Designing a minibinder for a KGK family protein

A methionine on one of the target's strands sits at the heart of this site, with lysines and acidic loops nearby. The target is a KGK family protein from Cyanophyceae, possibly a single domain of it, and a 93-residue minibinder meets it through helices 2 and 3.

Target sequence: MNNKFEPLNSEDAVLSIENSQERVLIHEPMFKVGKLLKTMKSRVIEIDINSFEKQEDWIKQKKKWLDEGVSCEVMKPGGNWQKGKVRVKVTLEFSPDEPINPPSPLDDLRQKIQETEN

Starting binder: SEEAELKRLVREVNDAKDELLAVVAGLPEKEQQDYNQSIQSEMEDAAQAVREAMQAGENKEEMIQAAMAELRSTIRAFRLMLRKAERRVRELQ

Backbone model:
């Protein structure tokens, strides 16, 4: 089977993009997946990233685009106006170059023991 | 108390940063700059979250919890960067 893009949902995961010309939105070489997702969502709904977590009513209204949907009407060719909700799904996907083995818990533990060894 | 835990997490963030910087110092200059840029950005995000929690009024407890979550996320990110930097040091030997 061909390698496929799969959801990258772990917001604490770190992306490393060595080629600076391929970076968008976030320009440091390494950053959290969650920061990129939040940045993309903020840009889509036209708010500053620092406003994303604010509880102000106008921000909550714009954030409907990302989950509840925004009330609207749509006219499809050959149809009539239909009332409904429209929303955007913002996701990241990852396609490994080779099949991934999960990190071994023992490898992580051994690494931490070495870091705290005295 | 939550404020005591927040202070403990701030110390842990700085410890994780210092540990990472010690390994990064063994990398070529260009790679050091990449790590420093990323570390600075994470520290700025963490500092902003703490500042917002300390300045919060009616939502202070909620903002303190959000700051603690951000600090824990920063610590985990620095540990992932540390593993990457250590692997890179081994590759250069």
């Amino acid at each position: 089977m061909n390698n496929k893009f799969e959801p990258l949902n772990s917001e604490d995961a770190v992306l490393s993009i060595e080629n600076s010309q391929e970076r968008v939105l976030i320009h440091e070489p390494m950053f959290k997946v969650g920061k990129l997702l939040k940045t993309m969502k903020s840009r889509v709904i036209e708010i500053d990233i620092n406003s994303f977590e604010k509880q102000e009513d106008w921000i909550k209204q714009k954030k409907k685009w990302l989950d509840e949907g925004v009330s609207c009407e749509v006219m499809k060719p050959g149809g009539n106006w239909q009332k409904g909700k429209v929303r955007v799904k913002v996701t990241l996907e990852f396609s490994p170059d080779e099949p991934i083995n999960p990190p071994s818990p023992l490898d992580d533990l051994r690494q931490k023991i070495q870091e705290t060894e005295n | 108390s939550e404020e005591a835990e927040l202070k403990r997490l701030v110390r842990e963030v700085n410890d994780a940063k210092d540990e990472l910087l010690a390994v990064v110092a063994g990398l070529p200059e260009k790679e050091q700059q990449d790590y420093n840029q990323s570390i600075q950005s994470e520290m700025e995000d963490a500092a902003q979250a703490v500042r917002e929690a300390m300045q919060a009024g009616e939502n202070k407890e909620e903002m303190i919890q959000a700051a603690m979550a951000e600090l824990r996320s920063t610590i985990r990110a620095f540990r992932l960067m540390l593993r990457k930097a250590e692997r890179r040091v081994r590759e250069l030997q």

All structures and outcomes here come from computational predictions of the interface, not from measurements. Each mutant changes the binder and is compared with the running best, initially the starting design. Residues belong to the binder unless marked as the target's.

1. Problem: Is it correct to say that Y35K/A77N/R90H is predicted to outperform the running best? Solution: Incorrect; it underperforms badly, with no reliable pose. Y35 on helix 2 originally rests against target M30, and A77 on helix 3 against target K32, while R90 has no steady partner. Polar replacements may spoil this close packing, though their effects cannot be separated.

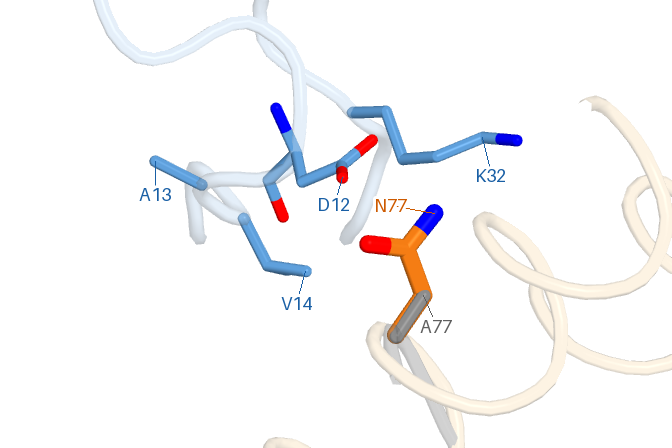
A77N laid onto the earlier pose near target D12, V14 and K32, with the old side chain gray, the new one orange and target residues blue. Throughout, dashed lines are the polar contacts of just the one model drawn; the text follows the consensus of the predictions, so the two can differ.

2. Problem: Does Y35L/R90K retain, exceed or fall short of the predicted binding of the running best? Solution: It falls short. Leucine still touches target M30, but nearby Q37 loses target E28 and P29. Position 90 stays out of contact, so the likelier cause is that leucine supports this region less well than the broad tyrosine ring.

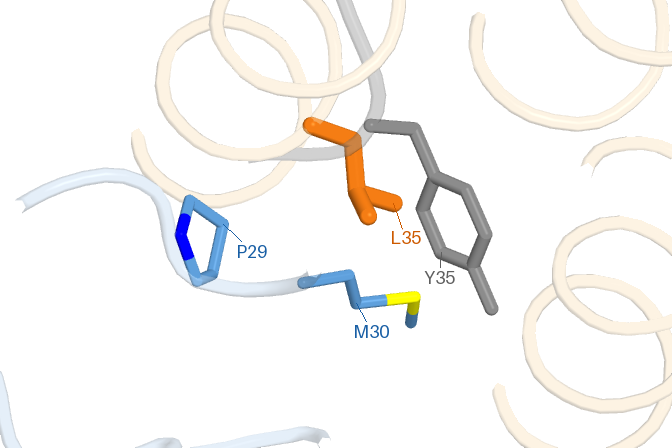
Y35L beside target P29 and M30.

3. Problem: How does S38L/M63A alter predicted binding? Solution: It erodes binding severely, and no dependable pose emerges. S38 on helix 2 lies against target M30 and hydrogen-bonds to its backbone. Leucine lacks the hydroxyl and probably crowds the strand. M63 has no steady target contact, although shortening it could affect the fold.

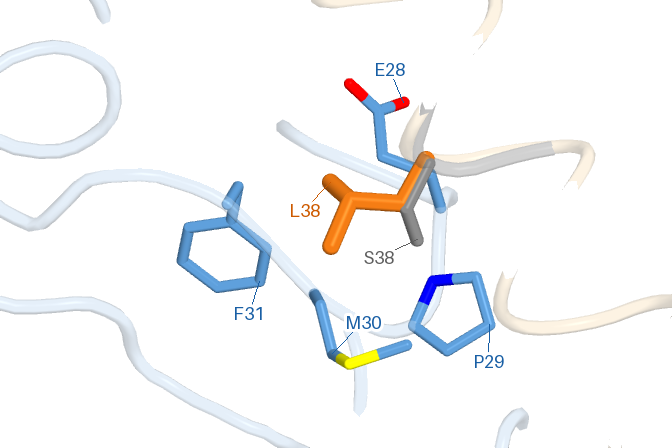
S38L laid onto the earlier pose near target E28, P29, M30 and F31.

4. Problem: Is D45R/E86D predicted to outperform the running best? Solution: No; it does far worse and cannot be placed with confidence. D45 on helix 2 forms a salt bridge with target K35, and arginine would turn that attraction into repulsion. E86 has no regular partner, making the charge reversal the likelier cause.

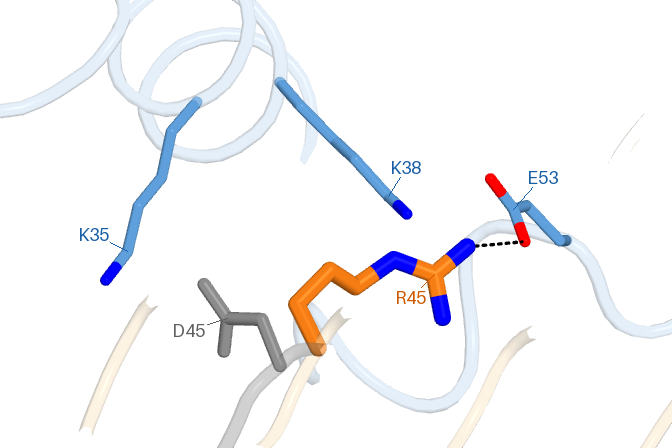
D45R with target K35, K38 and E53.

5. Problem: Does Q37E/R83Q retain, exceed or fall short of the running best's modelled binding? Solution: It roughly retains it, and the running best stays. Glutamate at 37 on helix 2 lies against target E28 and P29 as glutamine does, suggesting that shape matters more here than charge. Position 83 gives up only a glancing touch on target Q111, and K84 loses target S16.

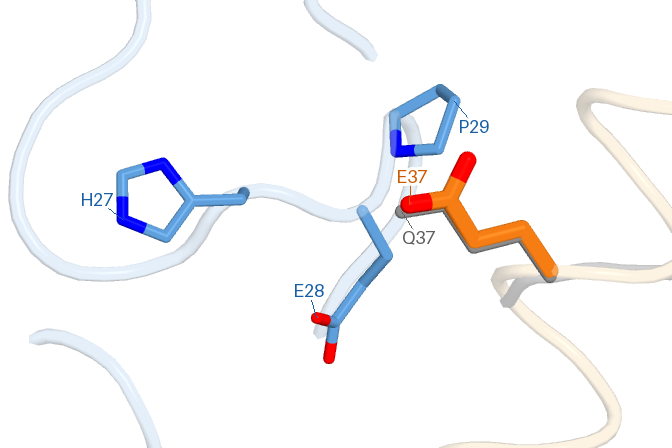
Q37E beside target H27, E28 and P29.

6. Problem: What does D34K/E70R do to predicted binding? Solution: It weakens it greatly, leaving no trustworthy pose. D34 on helix 2 touches target P29, and E70 on helix 3 pairs with target K32. Arginine facing that lysine plausibly repels it, but D34K may share the blame.

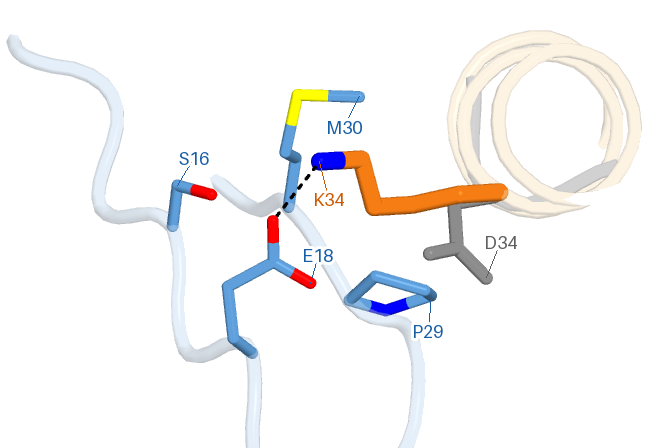
D34K near target S16, E18, P29 and M30.

7. Problem: Is it correct that S41A/Q48F outperforms the running best in the predictions? Solution: Correct, and it becomes the running best. Both changes are on helix 2. Alanine gives up serine's hydrogen bonds to target E28 and K35 but stays against E28. F48 reaches target N50, where glutamine has no steady contact. The added ring surface and alanine's preference for helices may outweigh the lost bonds.

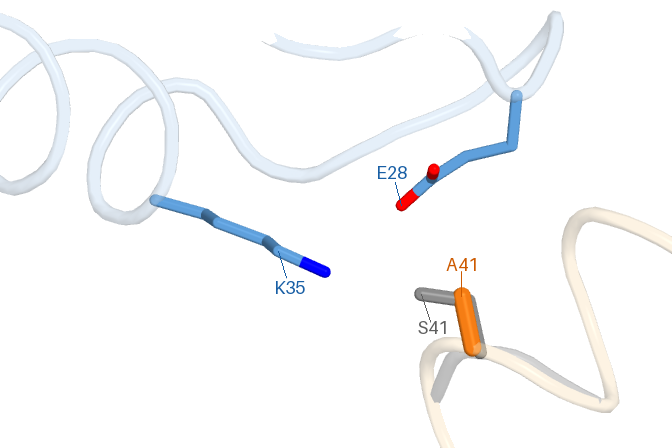
S41A beside target E28 and K35.

8. Problem: Does R11K/N14F/D45E retain, exceed or fall short of the running best's predicted binding? Solution: It falls short. Positions 11 and 14 on helix 1 stay clear of the target. E45 keeps the bridge to target K35 and adds one to target K32, but also approaches the negative target E28. That repulsion may explain why the longer acid brings no gain.

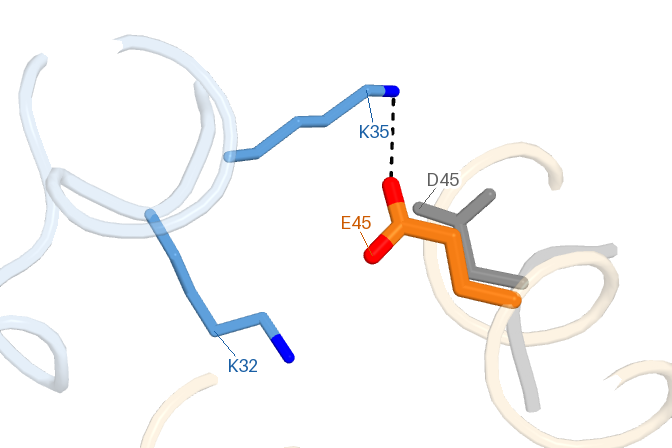
D45E with target K32 and K35.

9. Problem: How does D34Y/S73L/T74I affect modelled binding? Solution: It erodes it. Y34 hydrogen-bonds to target S16 and spreads over target E18, P29 and M30, while Q37 loses target H27 and E28. On helix 3, L73 still touches target D12 and K32 but cannot make serine's hydrogen bonds to them, and position 74 continues to graze that lysine. The extra surface apparently fails to repay the losses.

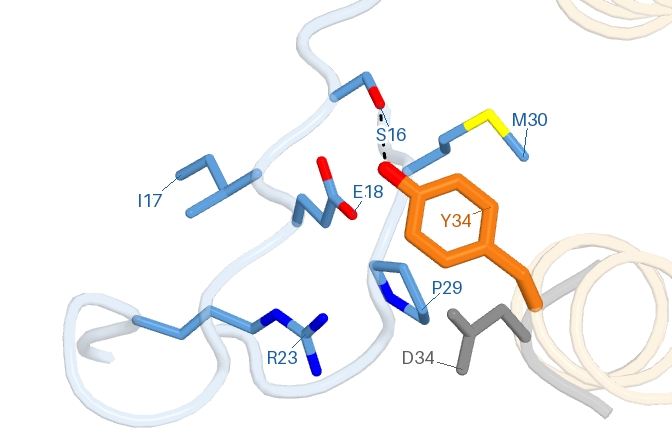
D34Y among target S16, E18, P29 and M30.

10. Problem: Is N59D/M68L expected to outperform the running best? Solution: No; performance is on par, and neither change is kept. D59, in the loop between helices 2 and 3, only brushes target Q55, and position 68 has no steady contact either way.

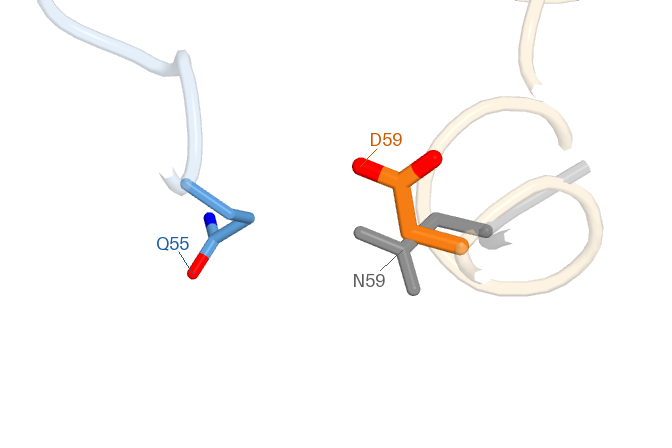
N59D near target Q55.

11. Problem: Does D45P/K84E retain, exceed or fall short of the running best's computed binding? Solution: It falls far short, without a credible pose. Proline removes the salt bridge to target K35 and probably distorts helix 2. K84E replaces the long helix 3 side chain lying against target M30 with a shorter acid. Either could contribute.

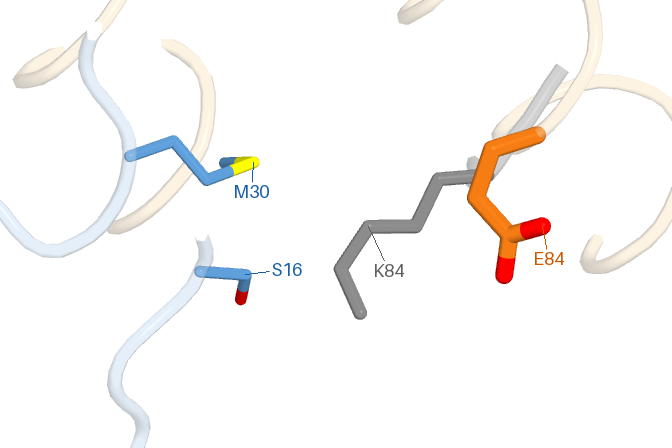
K84E near target S16 and M30.

12. Problem: How does Y35R/A77I change predicted binding? Solution: It erodes it sharply. R35 leaves target M30 and merely skims target P29. I77 adds target V14 to its contact with target K32, and D34 gains a bridge to target R23, but Q37 loses target H27 and P29. The shifts suggest that losing the ring and enlarging position 77 reseat the binder less favorably.

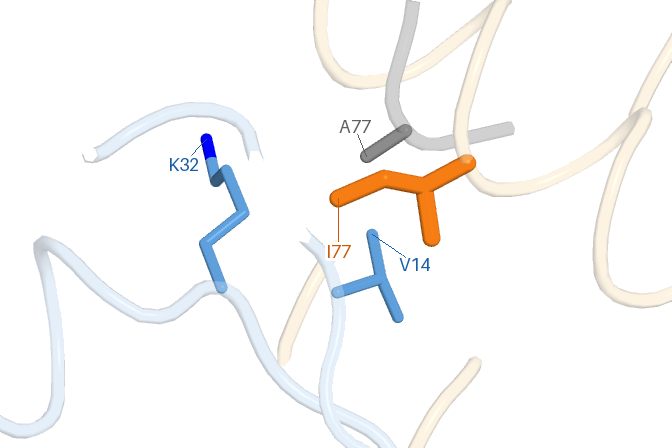
A77I beside target V14 and K32.

13. Problem: Is it correct that S38F/F48N is predicted to beat the running best? Solution: Incorrect; it is far worse, and its pose is uncertain. Like leucine, phenylalanine at 38 cannot bond to the backbone of target M30 and is probably too large. F48N also removes the ring resting on target N50.

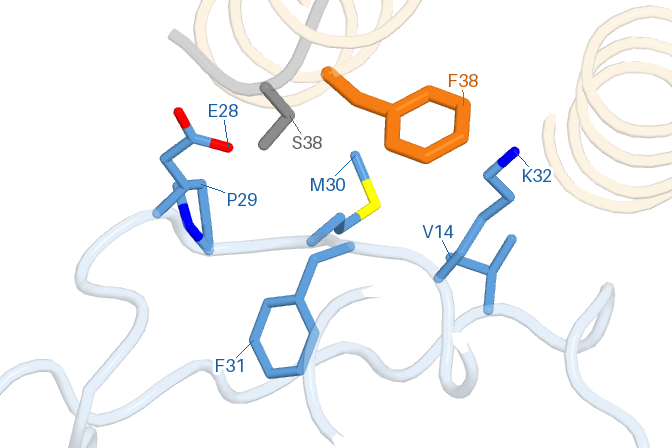
S38F near target E28, P29, M30 and F31.

14. Problem: Does E42M/A49L/N59D retain, exceed or fall short of the running best's predicted binding? Solution: It exceeds it, and all three changes carry forward. On helix 2, M42 trades a salt bridge with target K32 for nonpolar contact with target F31, and L49 reaches target E53, which alanine does not. D59 settles against target Q55, and T74 gains a hydrogen bond to target K32. Since N59D brings no gain alongside M68L, the new hydrophobic side chains are the likelier contributors.

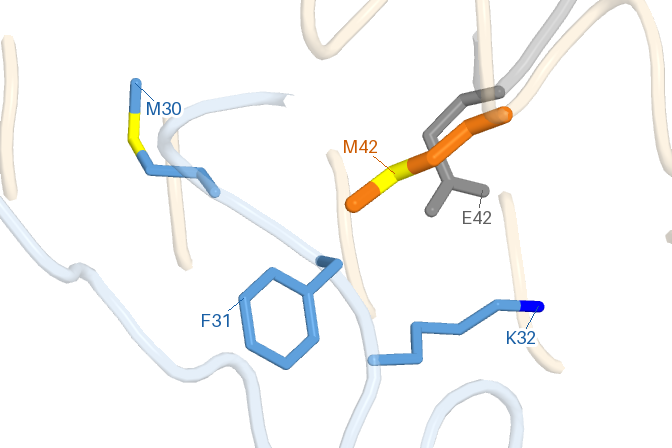
E42M beside target M30, F31 and K32.

15. Problem: What does D34M/Y35K/M81I do to modelled binding? Solution: It weakens it greatly. M34 still touches target P29, binder K35 still touches target M30, and I81 on helix 3 meets both that methionine and target V14. Only K84 loses its hold on target M30, so the contacts explain little of the drop. Losing the tyrosine ring is again a suspect.

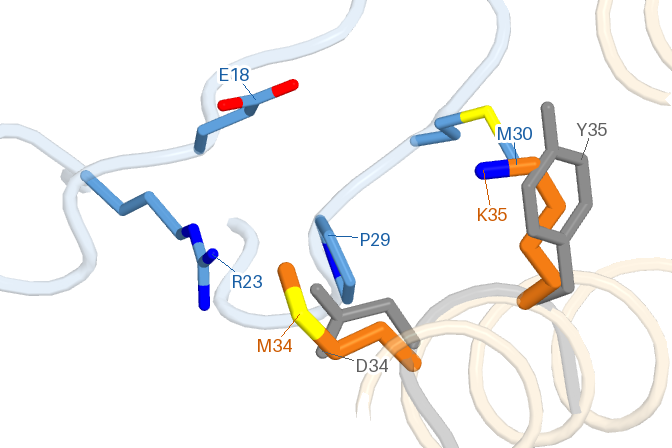
D34M and Y35K near target E18, R23, P29 and M30.

16. Problem: Is S38G/F48Y/E62L predicted to outperform the running best? Solution: No; it underperforms by a wide margin. Y48 keeps the contact with target N50, and L62 on helix 3 keeps the one with target Q55. G38, however, loses the backbone hydrogen bond and hardly meets target M30, while Q37, L80 and K84 also shed contacts. Smaller and larger replacements both fare poorly, suggesting that serine's size and hydroxyl suit this spot.

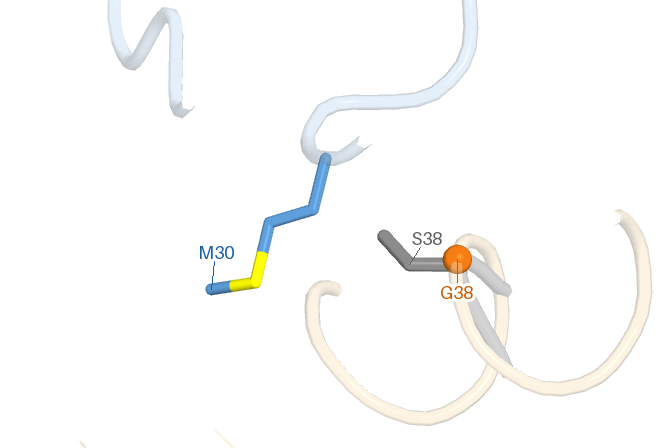
S38G beside target M30, with the old binder laid onto the new pose.

17. Problem: Does L49F/A77Y retain, exceed or fall short of the running best's expected binding? Solution: It falls far short. F49 leaves target E53 and only grazes target K38. Y77 reaches target V14, F31 and K32 and bonds to the backbone of target M30, but M42 loses target F31 and T74 loses its hydrogen bond. The large ring probably gains its contacts at its neighbors' expense.

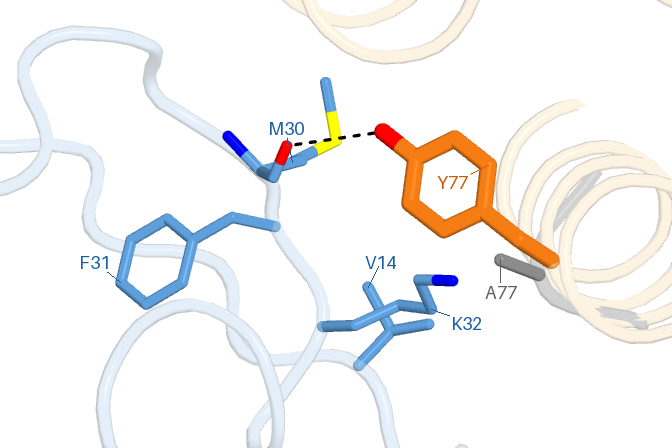
A77Y among target V14, M30, F31 and K32.

18. Problem: How does A66I/R76K alter predicted binding? Solution: It boosts it, making this the running best. Both changes are on helix 3. I66 rests against target E53, which alanine scarcely reaches, and K76 preserves arginine's salt bridge with target D12. Fuller packing is the likelier source of the gain, though neither change is tested alone.

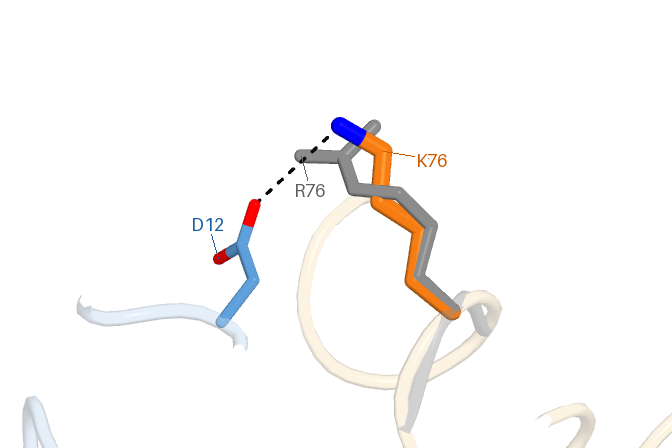
R76K with target D12.

19. Problem: Is it correct that D34F/T74M is predicted to outperform the running best? Solution: Incorrect; it is far worse. F34 adds target E18 to its contact with target P29, but Q37 loses target E28, as it does in the D34Y mutant. M74 cannot make threonine's hydrogen bond to target K32. Both losses may matter.

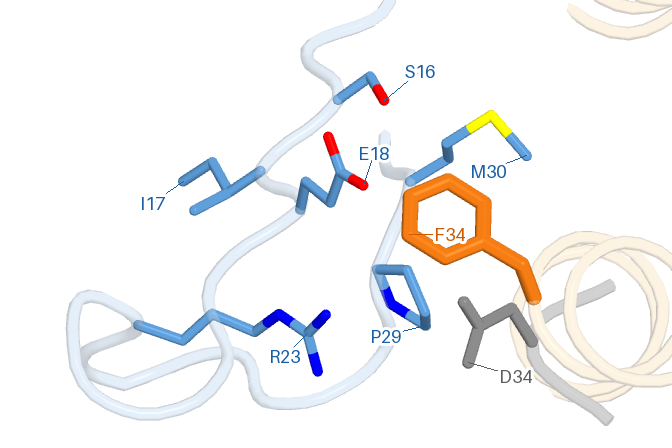
D34F near target S16, E18, P29 and M30.

The overall best is mutant 18, which carries S41A/E42M/Q48F/A49L/N59D/A66I/R76K. It has a confidently modelled interface and is predicted to bind far better than the starting design.

Final binder: SEEAELKRLVREVNDAKDELLAVVAGLPEKEQQDYNQSIQAMMEDAAFLVREAMQAGEDKEEMIQIAMAELRSTIKAFRLMLRKAERRVRELQ

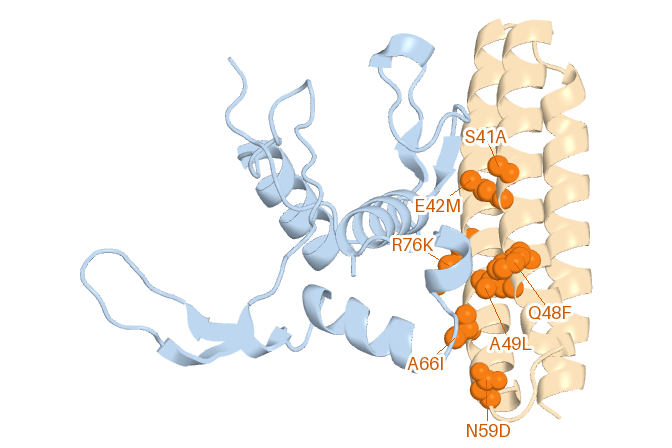
The final complex, with the target pale blue, the binder pale orange and side chains that differ from the start as orange spheres.

The predictions favor a close fit around target M30: an aromatic Y35, a small S38 bonded to the backbone, and long M81 and K84 side chains alongside. Near target K32 and D12 they favor a small A77, hydroxyls at 73 and 74, an acid at 70 and a positive residue at 76. A short acid at 45 suits target K35.

Predicted gains come with alanine at 41, methionine at 42 against target F31, and hydrophobic side chains at 48, 49 and 66 reaching target N50 and E53. Because changes arrive in groups, individual credit remains an inference. The predictions argue against positive charges facing the target's lysines, proline within helix 2, replacing Y35 or S38, and extra bulk at 34 or 77, even when that bulk adds contacts.